# A minibinder for molybdenum cofactor cytidylyltransferase

A tyrosine on the target's first strand lies at the center of this site, in a greasy patch shared with an isoleucine, a valine and a pair of prolines. Beside the patch runs a helix bearing glutamates. The target is molybdenum cofactor cytidylyltransferase from Clostridia, possibly a single domain of it, and the binder is a helical protein of 63 residues. Every structure and every effect on binding described here is computed, not measured.

Target sequence: MRVYSIILAAGEGRRAGGCKLTKEIKGKPMLEWVVEKASVSDFSGTILVTGKERELGEMLAERYGVVCVYNEKYKEGMSSSLKKGISMLPPDAEGFAVMLGDMPFIEVDTINMLIDEFCKWPEIVVPIFRGKKGHPPIISVRYVEEIFSASGDKGARDVIKKNDRMVRYIEVNDEGTVLDIDFQSDFKVKKI

Starting binder: MSFLKELAKAFRELDPDELREAFRIAQRILKSGASEFQRRLFYELMAAYRESLRRRRRRRRRR

Predicted complex (target, then binder):
């Protein structure tokens, strides 16, 4: 099954601030951890969508062998960046994971388990950690038209909510799927 | 089974520096509006390049 990663790294501080993607964790930019983990996971390929941190994204794309696309509309929000990433999918793509550039702690083993669950249930898969819905969701390309038709700026969130009966929630033992980063305090405590 | 499968195999035999240069060219072409066939080809090339990068990291991490 051909499942792609779409990394949203175009935000201006909706979660951690645009400039915080360059902040280092153990000698690497935060965004680099996300790109590296995606590149070694079982994805068929990765699309990195950039905005403010365009140069960092281009360097990481070469370093890890991923597609890099600049979303010139990045200030319009997450939905425009997601649509840009989806437009770069190859025609034989069957699903995509929506990964956030400011969530570096999701484990590769968790990502691979979610991909395996999507292969069993090729609709929508969402991780749950101790009752909390997490990231990344994995979504069938059959929902692309609905994503493009949706108004608002919630990325895929509204489409997932509208199609809840098609969502398989996967219990995971990985806090990284739900970890909101207070970058300064979490960095000193959280292993990576 | 397919032409793209045979190209993917050939890409994996390229020298890492050749793969990196091909990746840079493909990335520019992709940004300018690639055809369906070009996109399929670019993703196979990128898979080969990514695989070559993984092999280099494994060698550097060995003992």

The binder meets the site with its second and third helices. All changes are to the binder, and target residues are marked as such. Each design is compared with the working design, the best found up to that point.

## The proline loop and the glutamate helix

Design 1 has aspartate in place of Glu36, a third-helix residue resting on target Pro91. Is the binder weaker or stronger?

Prediction: Stronger, and this becomes the working design. Asp36 still rests on Pro91, while binder Gln27 gains contact with target Val67 and binder Arg24 and Arg54 lose some contacts. The shorter side chain may let the helices settle differently, but the contacts give no clear explanation.

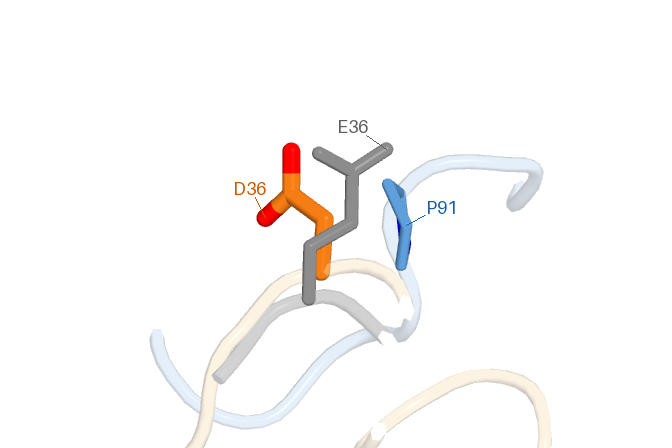
Aspartate in place of Glu36 beside target Pro91, with the old side chain gray, the new one orange and target residues blue. The close-ups each come from a single predicted structure, whose polar contacts are dashed; the discussion ignores those that don't recur across predictions.

Design 2 has leucine in place of Phe23, glutamate in place of Lys31 and methionine in place of Leu53. In the second helix, Phe23 lies against target Ala61, Glu62, Gly65 and Val66, and Lys31 forms a salt bridge with target Glu58. In the third, Leu53 meets target Tyr64. Is this set expected to enhance or reduce affinity?

Prediction: Expected to reduce it greatly, with no reliable binding arrangement found. Losing a flat ring could hurt, as could facing Glu58 with another negative charge, but the effects cannot be separated.

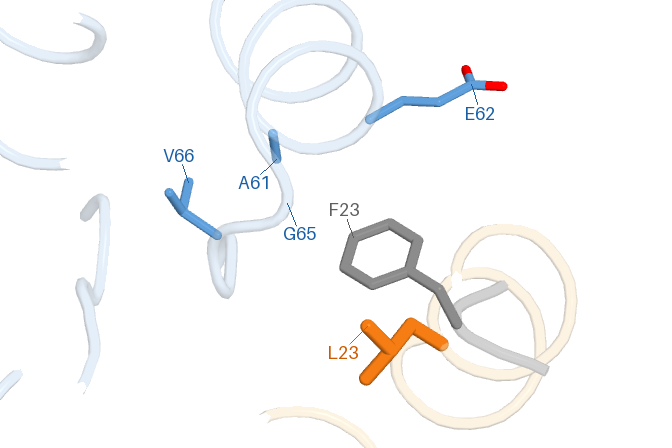
Leucine in place of Phe23, with target Ala61, Glu62, Gly65 and Val66.

Design 3 alters the third helix, with phenylalanine in place of Arg39, asparagine in place of Arg40 and phenylalanine in place of Tyr43. Arg39 grazes the target's proline loop and Arg40 leans on target Pro91. Tyr43 sits among target Tyr4, Val67 and Pro90 and hydrogen-bonds to the backbone of target Met88. Do we lose affinity?

Prediction: Yes, it falls sharply, and the binder cannot be placed with confidence. All three residues face the same loop, so none can be singled out.

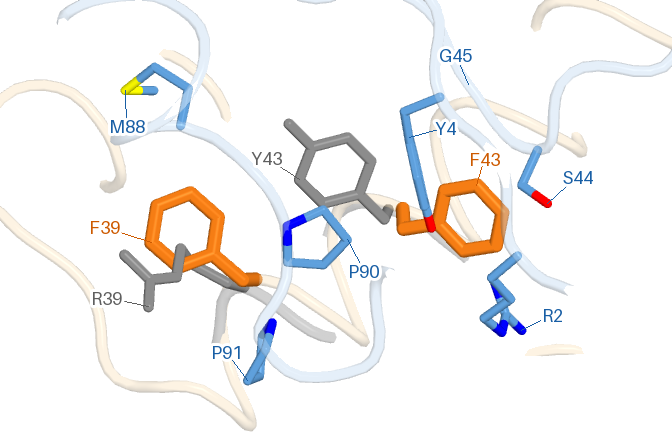
Phenylalanine in place of both Tyr43 and Arg39, laid onto the earlier design's pose near target Tyr4, Met88, Pro90 and Pro91.

Design 4 has only methionine in place of Phe23, the ring that covers the end of the target's glutamate helix. Would this be a step backward?

Prediction: Yes, binding worsens greatly, and the model finds no dependable placement. Methionine is greasy but flexible, so this surface probably needs a rigid, flat ring. That would also fit the result with leucine.

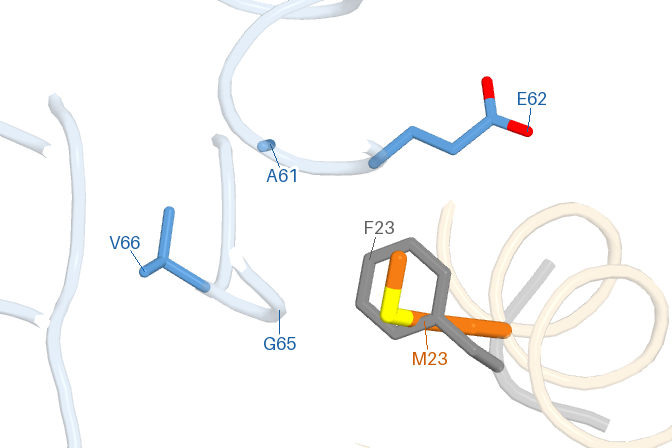
Methionine in place of Phe23, with target Ala61, Glu62, Gly65 and Val66.

## The edges of the third helix

Design 5 has threonine in place of Arg50, which hydrogen-bonds to the backbone of target Ser44. Weaker or stronger?

Prediction: Much weaker, with the binder's position left uncertain. Threonine is probably too short to reach the target backbone, and its branched shape suits a helix less well.

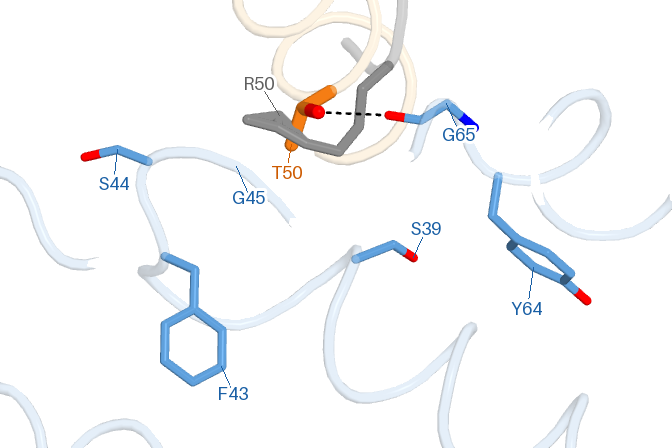
Threonine in place of Arg50, near target Ser39, Ser44 and Tyr64.

Design 6 has isoleucine in place of Leu30, lysine in place of Arg50 and lysine in place of Arg57. Leu30 brushes target Val67 and Met88, Arg50 reaches the target's Ser44 backbone, and Arg57 lies on target Tyr64 while bonding to the backbone of target Arg63. Are these changes expected to enhance or reduce affinity?

Prediction: Expected to do neither, so the working design stays. Ile30 settles on Met88, and Lys50 finds the backbone of target Ser39. Lys57 gives up its predecessor's contacts, and the salt bridge from binder Glu44 to target Arg2 goes too. Taken with the threonine result, this suggests that position 50 needs a long, positive hydrogen-bond donor.

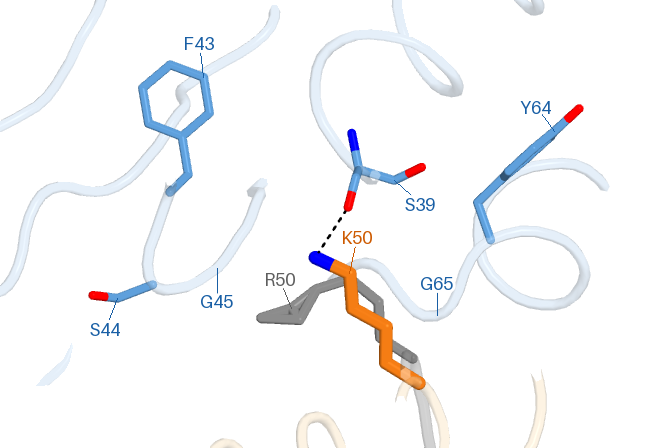
Lysine in place of Arg50, near target Ser39, Ser44 and Tyr64.

Design 7 has phenylalanine in place of Arg40, which leans on target Pro91. If we make this change, do we lose affinity?

Prediction: No, affinity is about the same, and the change is not kept. The ring only skims target Pro91 and Asp92, while binder Arg24 regains its packing against target Glu62. Position 40 seems not to need its charge.

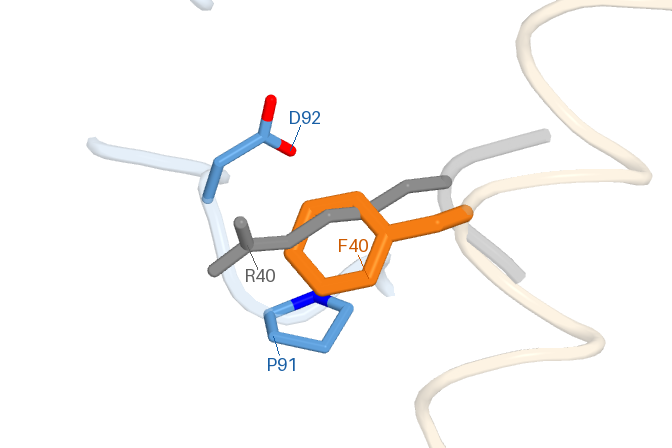
Phenylalanine in place of Arg40, beside target Pro91 and Asp92.

Design 8 has asparagine in place of Asp36, another neighbor of target Pro91. Would this be a step backward?

Prediction: No, more like standing still, and Asp36 stays. Asn36 keeps the proline contact. Binder Arg24 again packs against target Glu62, and binder Gln27 loses its bond to the backbone of target Cys68. Since the amide does as well as the acid, small size probably matters more here than charge.

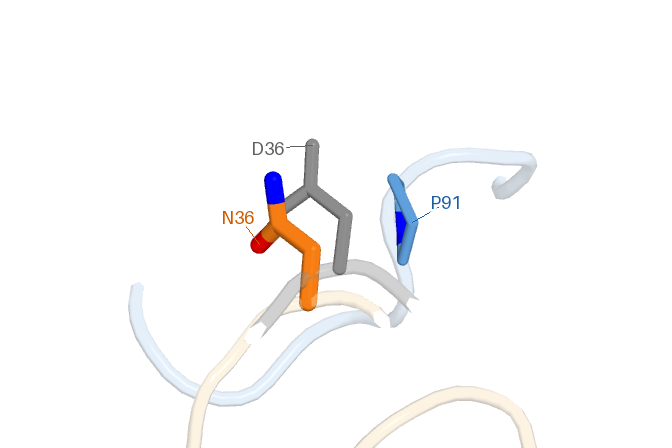
Asparagine in place of Asp36, beside target Pro91.

## The greasy patch and the backbone beside it

Design 9 has aspartate in place of Ser35 and phenylalanine in place of Tyr43. Ser35, in a loop, has no lasting contact with the target. Tyr43 fills the patch at target Tyr4, Val67 and Pro90 and bonds to the backbone of target Met88. Weaker or stronger?

Prediction: Stronger, and both changes are carried forward. Phe43 gives up the hydrogen bond but adds target Ile47 to its neighbors, and binder Arg39 now lies against Met88. A plain ring may suit this nonpolar patch better. Asp35 makes no steady contact but could stabilize the start of the third helix, so the credit is unresolved. Phenylalanine at 43 now looks an unlikely sole cause of the loss in design 3.

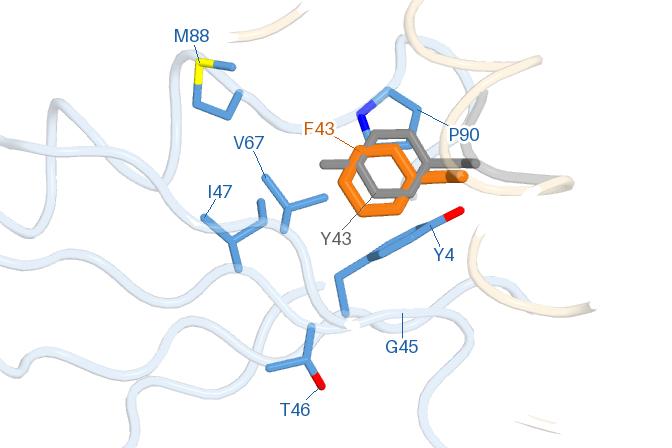
Phenylalanine in place of Tyr43, among target Tyr4, Ile47, Val67, Met88 and Pro90.

Design 10 has tyrosine in place of Asp36, valine in place of Phe43 and tyrosine in place of Arg54. The old residues touch target Pro91, the greasy patch and target Val40, respectively. Is this set expected to enhance or reduce affinity?

Prediction: Expected to reduce it severely, leaving no trustworthy model of the complex. Valine probably cannot fill the space the ring occupies, although either bulky tyrosine could also interfere.

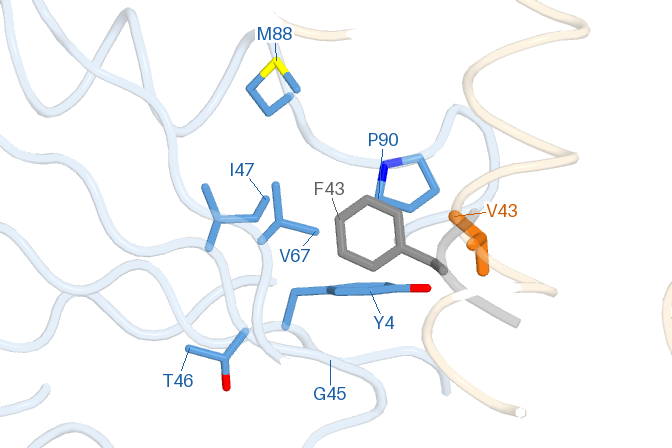
Valine in place of Phe43, among target Tyr4, Ile47, Val67 and Pro90.

Design 11 has tyrosine in place of Phe23, which at this stage lies against target Ala61 and Glu62. Do we lose affinity?

Prediction: No, we gain it, and Tyr23 joins the working design. It stays against Glu62 and hydrogen-bonds to the backbone of target Glu62 and Val66. Tyrosine keeps the ring that leucine and methionine lack, and its hydroxyl probably adds an anchor where the target's backbone is accessible.

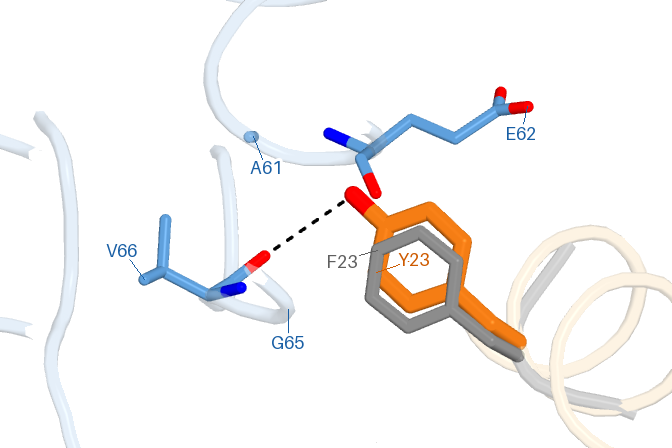
Tyrosine in place of Phe23, with target Ala61, Glu62, Gly65 and Val66.

## The proline loop and the neighboring strand

Design 12 has histidine in place of Met1, phenylalanine in place of Arg39 and glutamine in place of Arg54. Met1 makes no steady target contact. Arg39 lies along target Met88 and bonds to the backbone of target Leu89, and Arg54 touches target Val40. Would this be a step backward?

Prediction: Yes, binding worsens greatly. His1 stays clear of the target, and Gln54 bonds to the backbone of target Ser39. Phe39 keeps the Met88 contact but cannot donate a hydrogen bond to Leu89, a plausible cause that this combination does not isolate.

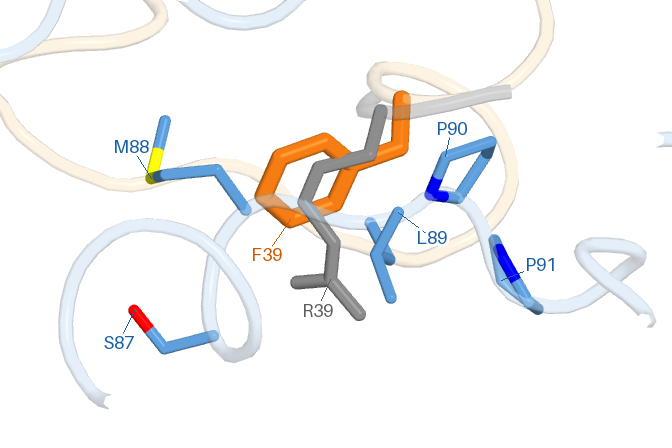
Phenylalanine in place of Arg39, beside the target stretch from Ser87 to Pro91.

Design 13 has only asparagine in place of Arg39, the partner of target Met88 and Leu89. Weaker or stronger?

Prediction: Much weaker. Asn39 makes only glancing contact with the loop. Arginine's length probably lets it do two jobs, laying its carbon chain on Met88 while its tip reaches the backbone.

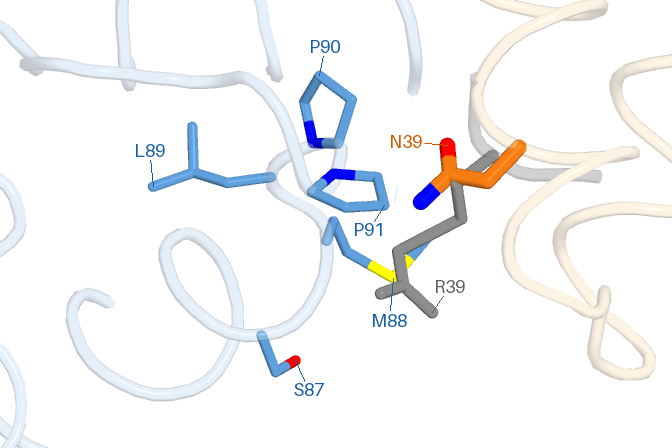
Asparagine in place of Arg39, beside target Met88, Leu89, Pro90 and Pro91.

Design 14 has methionine in place of Arg40, valine in place of Met46 and alanine in place of Arg57. The old residues rest on target Pro91, Val67 and Tyr64, respectively. Is this set expected to enhance or reduce affinity?

Prediction: Expected to enhance it, and all three changes are adopted. Met40 keeps the proline contact, Val46 touches both Val66 and Val67 of the target, and Ala57 lets go of Tyr64. Binder Tyr23 gains a bond to the backbone of target Ala61. A compact valine may let the helices sit closer, though no single change can be credited.

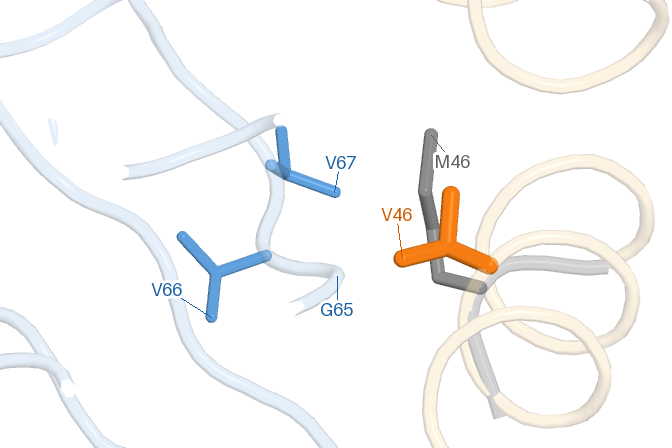
Valine in place of Met46, with target Gly65, Val66 and Val67.

Design 15 puts asparagine in place of Arg39 in this new working design, where the arginine still holds target Met88 and Leu89. Do we lose affinity?

Prediction: Yes, affinity falls, though less steeply than in design 13. Asn39 hardly reaches either residue. The recent changes may cushion the loss, but Arg39 stays.

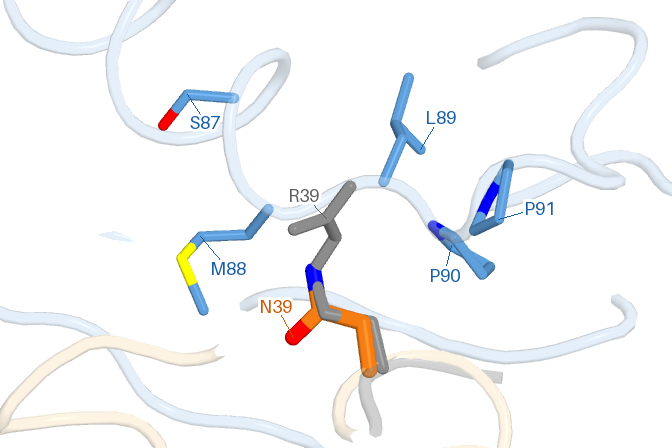
Asparagine in place of Arg39, near target Met88 and Leu89.

Design 16 has asparagine in place of Arg39, phenylalanine in place of Tyr49 and glutamine in place of Arg63. Arg39 holds the loop as before, Tyr49 lies on target Gly65 and bonds to the backbone of target Glu62, and binder Arg63 has no lasting target partner. Would this be a step backward?

Prediction: Yes, binding worsens, and the set is dropped. Asn39 now bonds to the backbone of target Met88 and touches target Pro90. Phe49 lies on Glu62 and Gly65 without the hydrogen bond, and Gln63 stays free. Asparagine alone gives a similar predicted loss, so the cost of removing the hydroxyl is unclear.

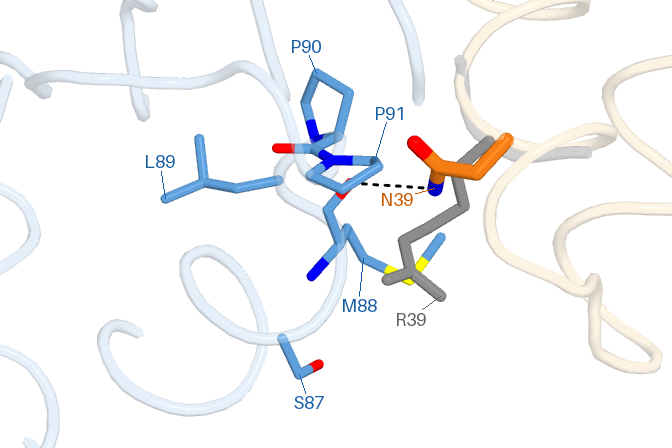
Asparagine in place of Arg39, near target Met88, Leu89 and Pro90.

Design 17 has methionine in place of Gln27, isoleucine in place of Phe42 and arginine in place of Ala57. Gln27 touches target Cys68 and bonds to its backbone, while the other two have no steady target contact. Weaker or stronger?

Prediction: Stronger, and this becomes the working design. Met27 shifts to target Val67, and Ile42 stays off the target. The restored Arg57 lies on target Tyr64 and bonds to the backbone of target Arg63. Extra nonpolar cover on the strand and a renewed hold on Tyr64 could both help, in unknown shares.

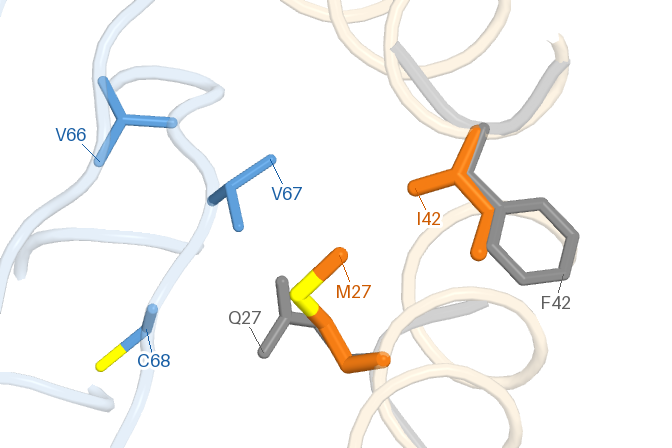
Methionine in place of Gln27 and isoleucine in place of Phe42, with target Val66, Val67 and Cys68.

Design 18 has histidine in place of Lys31, asparagine in place of Arg39 and glutamine in place of Arg63. Lys31 pairs with target Glu58 but also sits near the like charge of target Arg54. Arg39 holds target Met88 and Leu89, and binder Arg63 is free. Is this set expected to enhance or reduce affinity?

Prediction: Expected to do neither, so the working design stands. His31 bonds to the backbone of target Cys68, Asn39 bonds to the backbone of Met88 and touches target Pro90, and Gln63 remains free. The new bonds and relief from charge repulsion may offset the loss of Arg39, or this working design may simply tolerate it better.

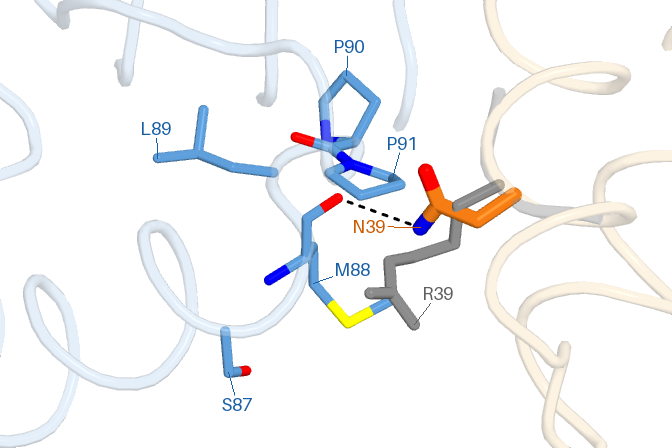
Asparagine in place of Arg39, beside the target stretch from Ser87 to Pro91.

## The whole interface

Design 17 is the best overall. It is predicted to bind far better than the starting design, and its interface is modelled with confidence.

Final binder: MSFLKELAKAFRELDPDELREAYRIAMRILKSGADDFQRMLIFELVAAYRESLRRRRRRRRRR

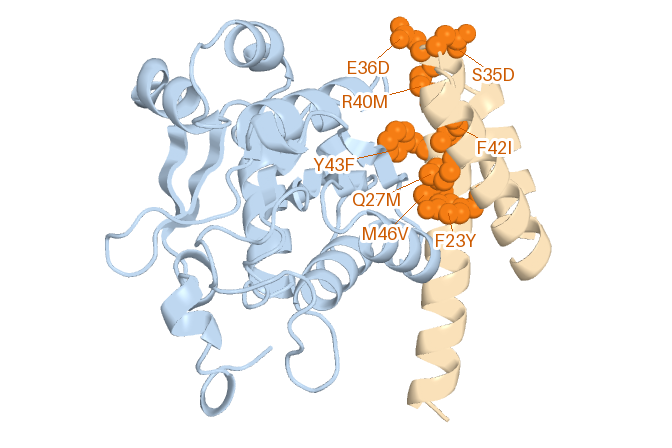
The final complex, with the target pale blue, the binder pale orange and side chains that differ from the start as orange spheres.

The predictions favor aromatic rings at two binder positions. At 23, tyrosine does best, lying against target Glu62 and bonding to nearby backbone. At 43, phenylalanine fills the patch formed by target Tyr4, Ile47, Val67 and Pro90. Around these rings, the favored design has nonpolar residues at 27, 30, 40 and 46, although its changes among them only come in combination.

At the edges, the predictions favor long side chains that reach the target's backbone: arginine at 39 for the proline loop, and arginine or lysine at 50 near target Ser39 and Ser44. They prefer a short aspartate or asparagine at 36, beside target Pro91. Tyr49, Arg57 and the salt bridges to target Arg2, Glu58 and Glu62 complete the modelled interface, but their individual value is untested.

The predictions argue against a flexible, nonaromatic residue at 23, a short one at 50, and asparagine at 39 without compensating changes. Phenylalanine at 39 and valine at 43 are also suspect, though each appears only alongside other changes.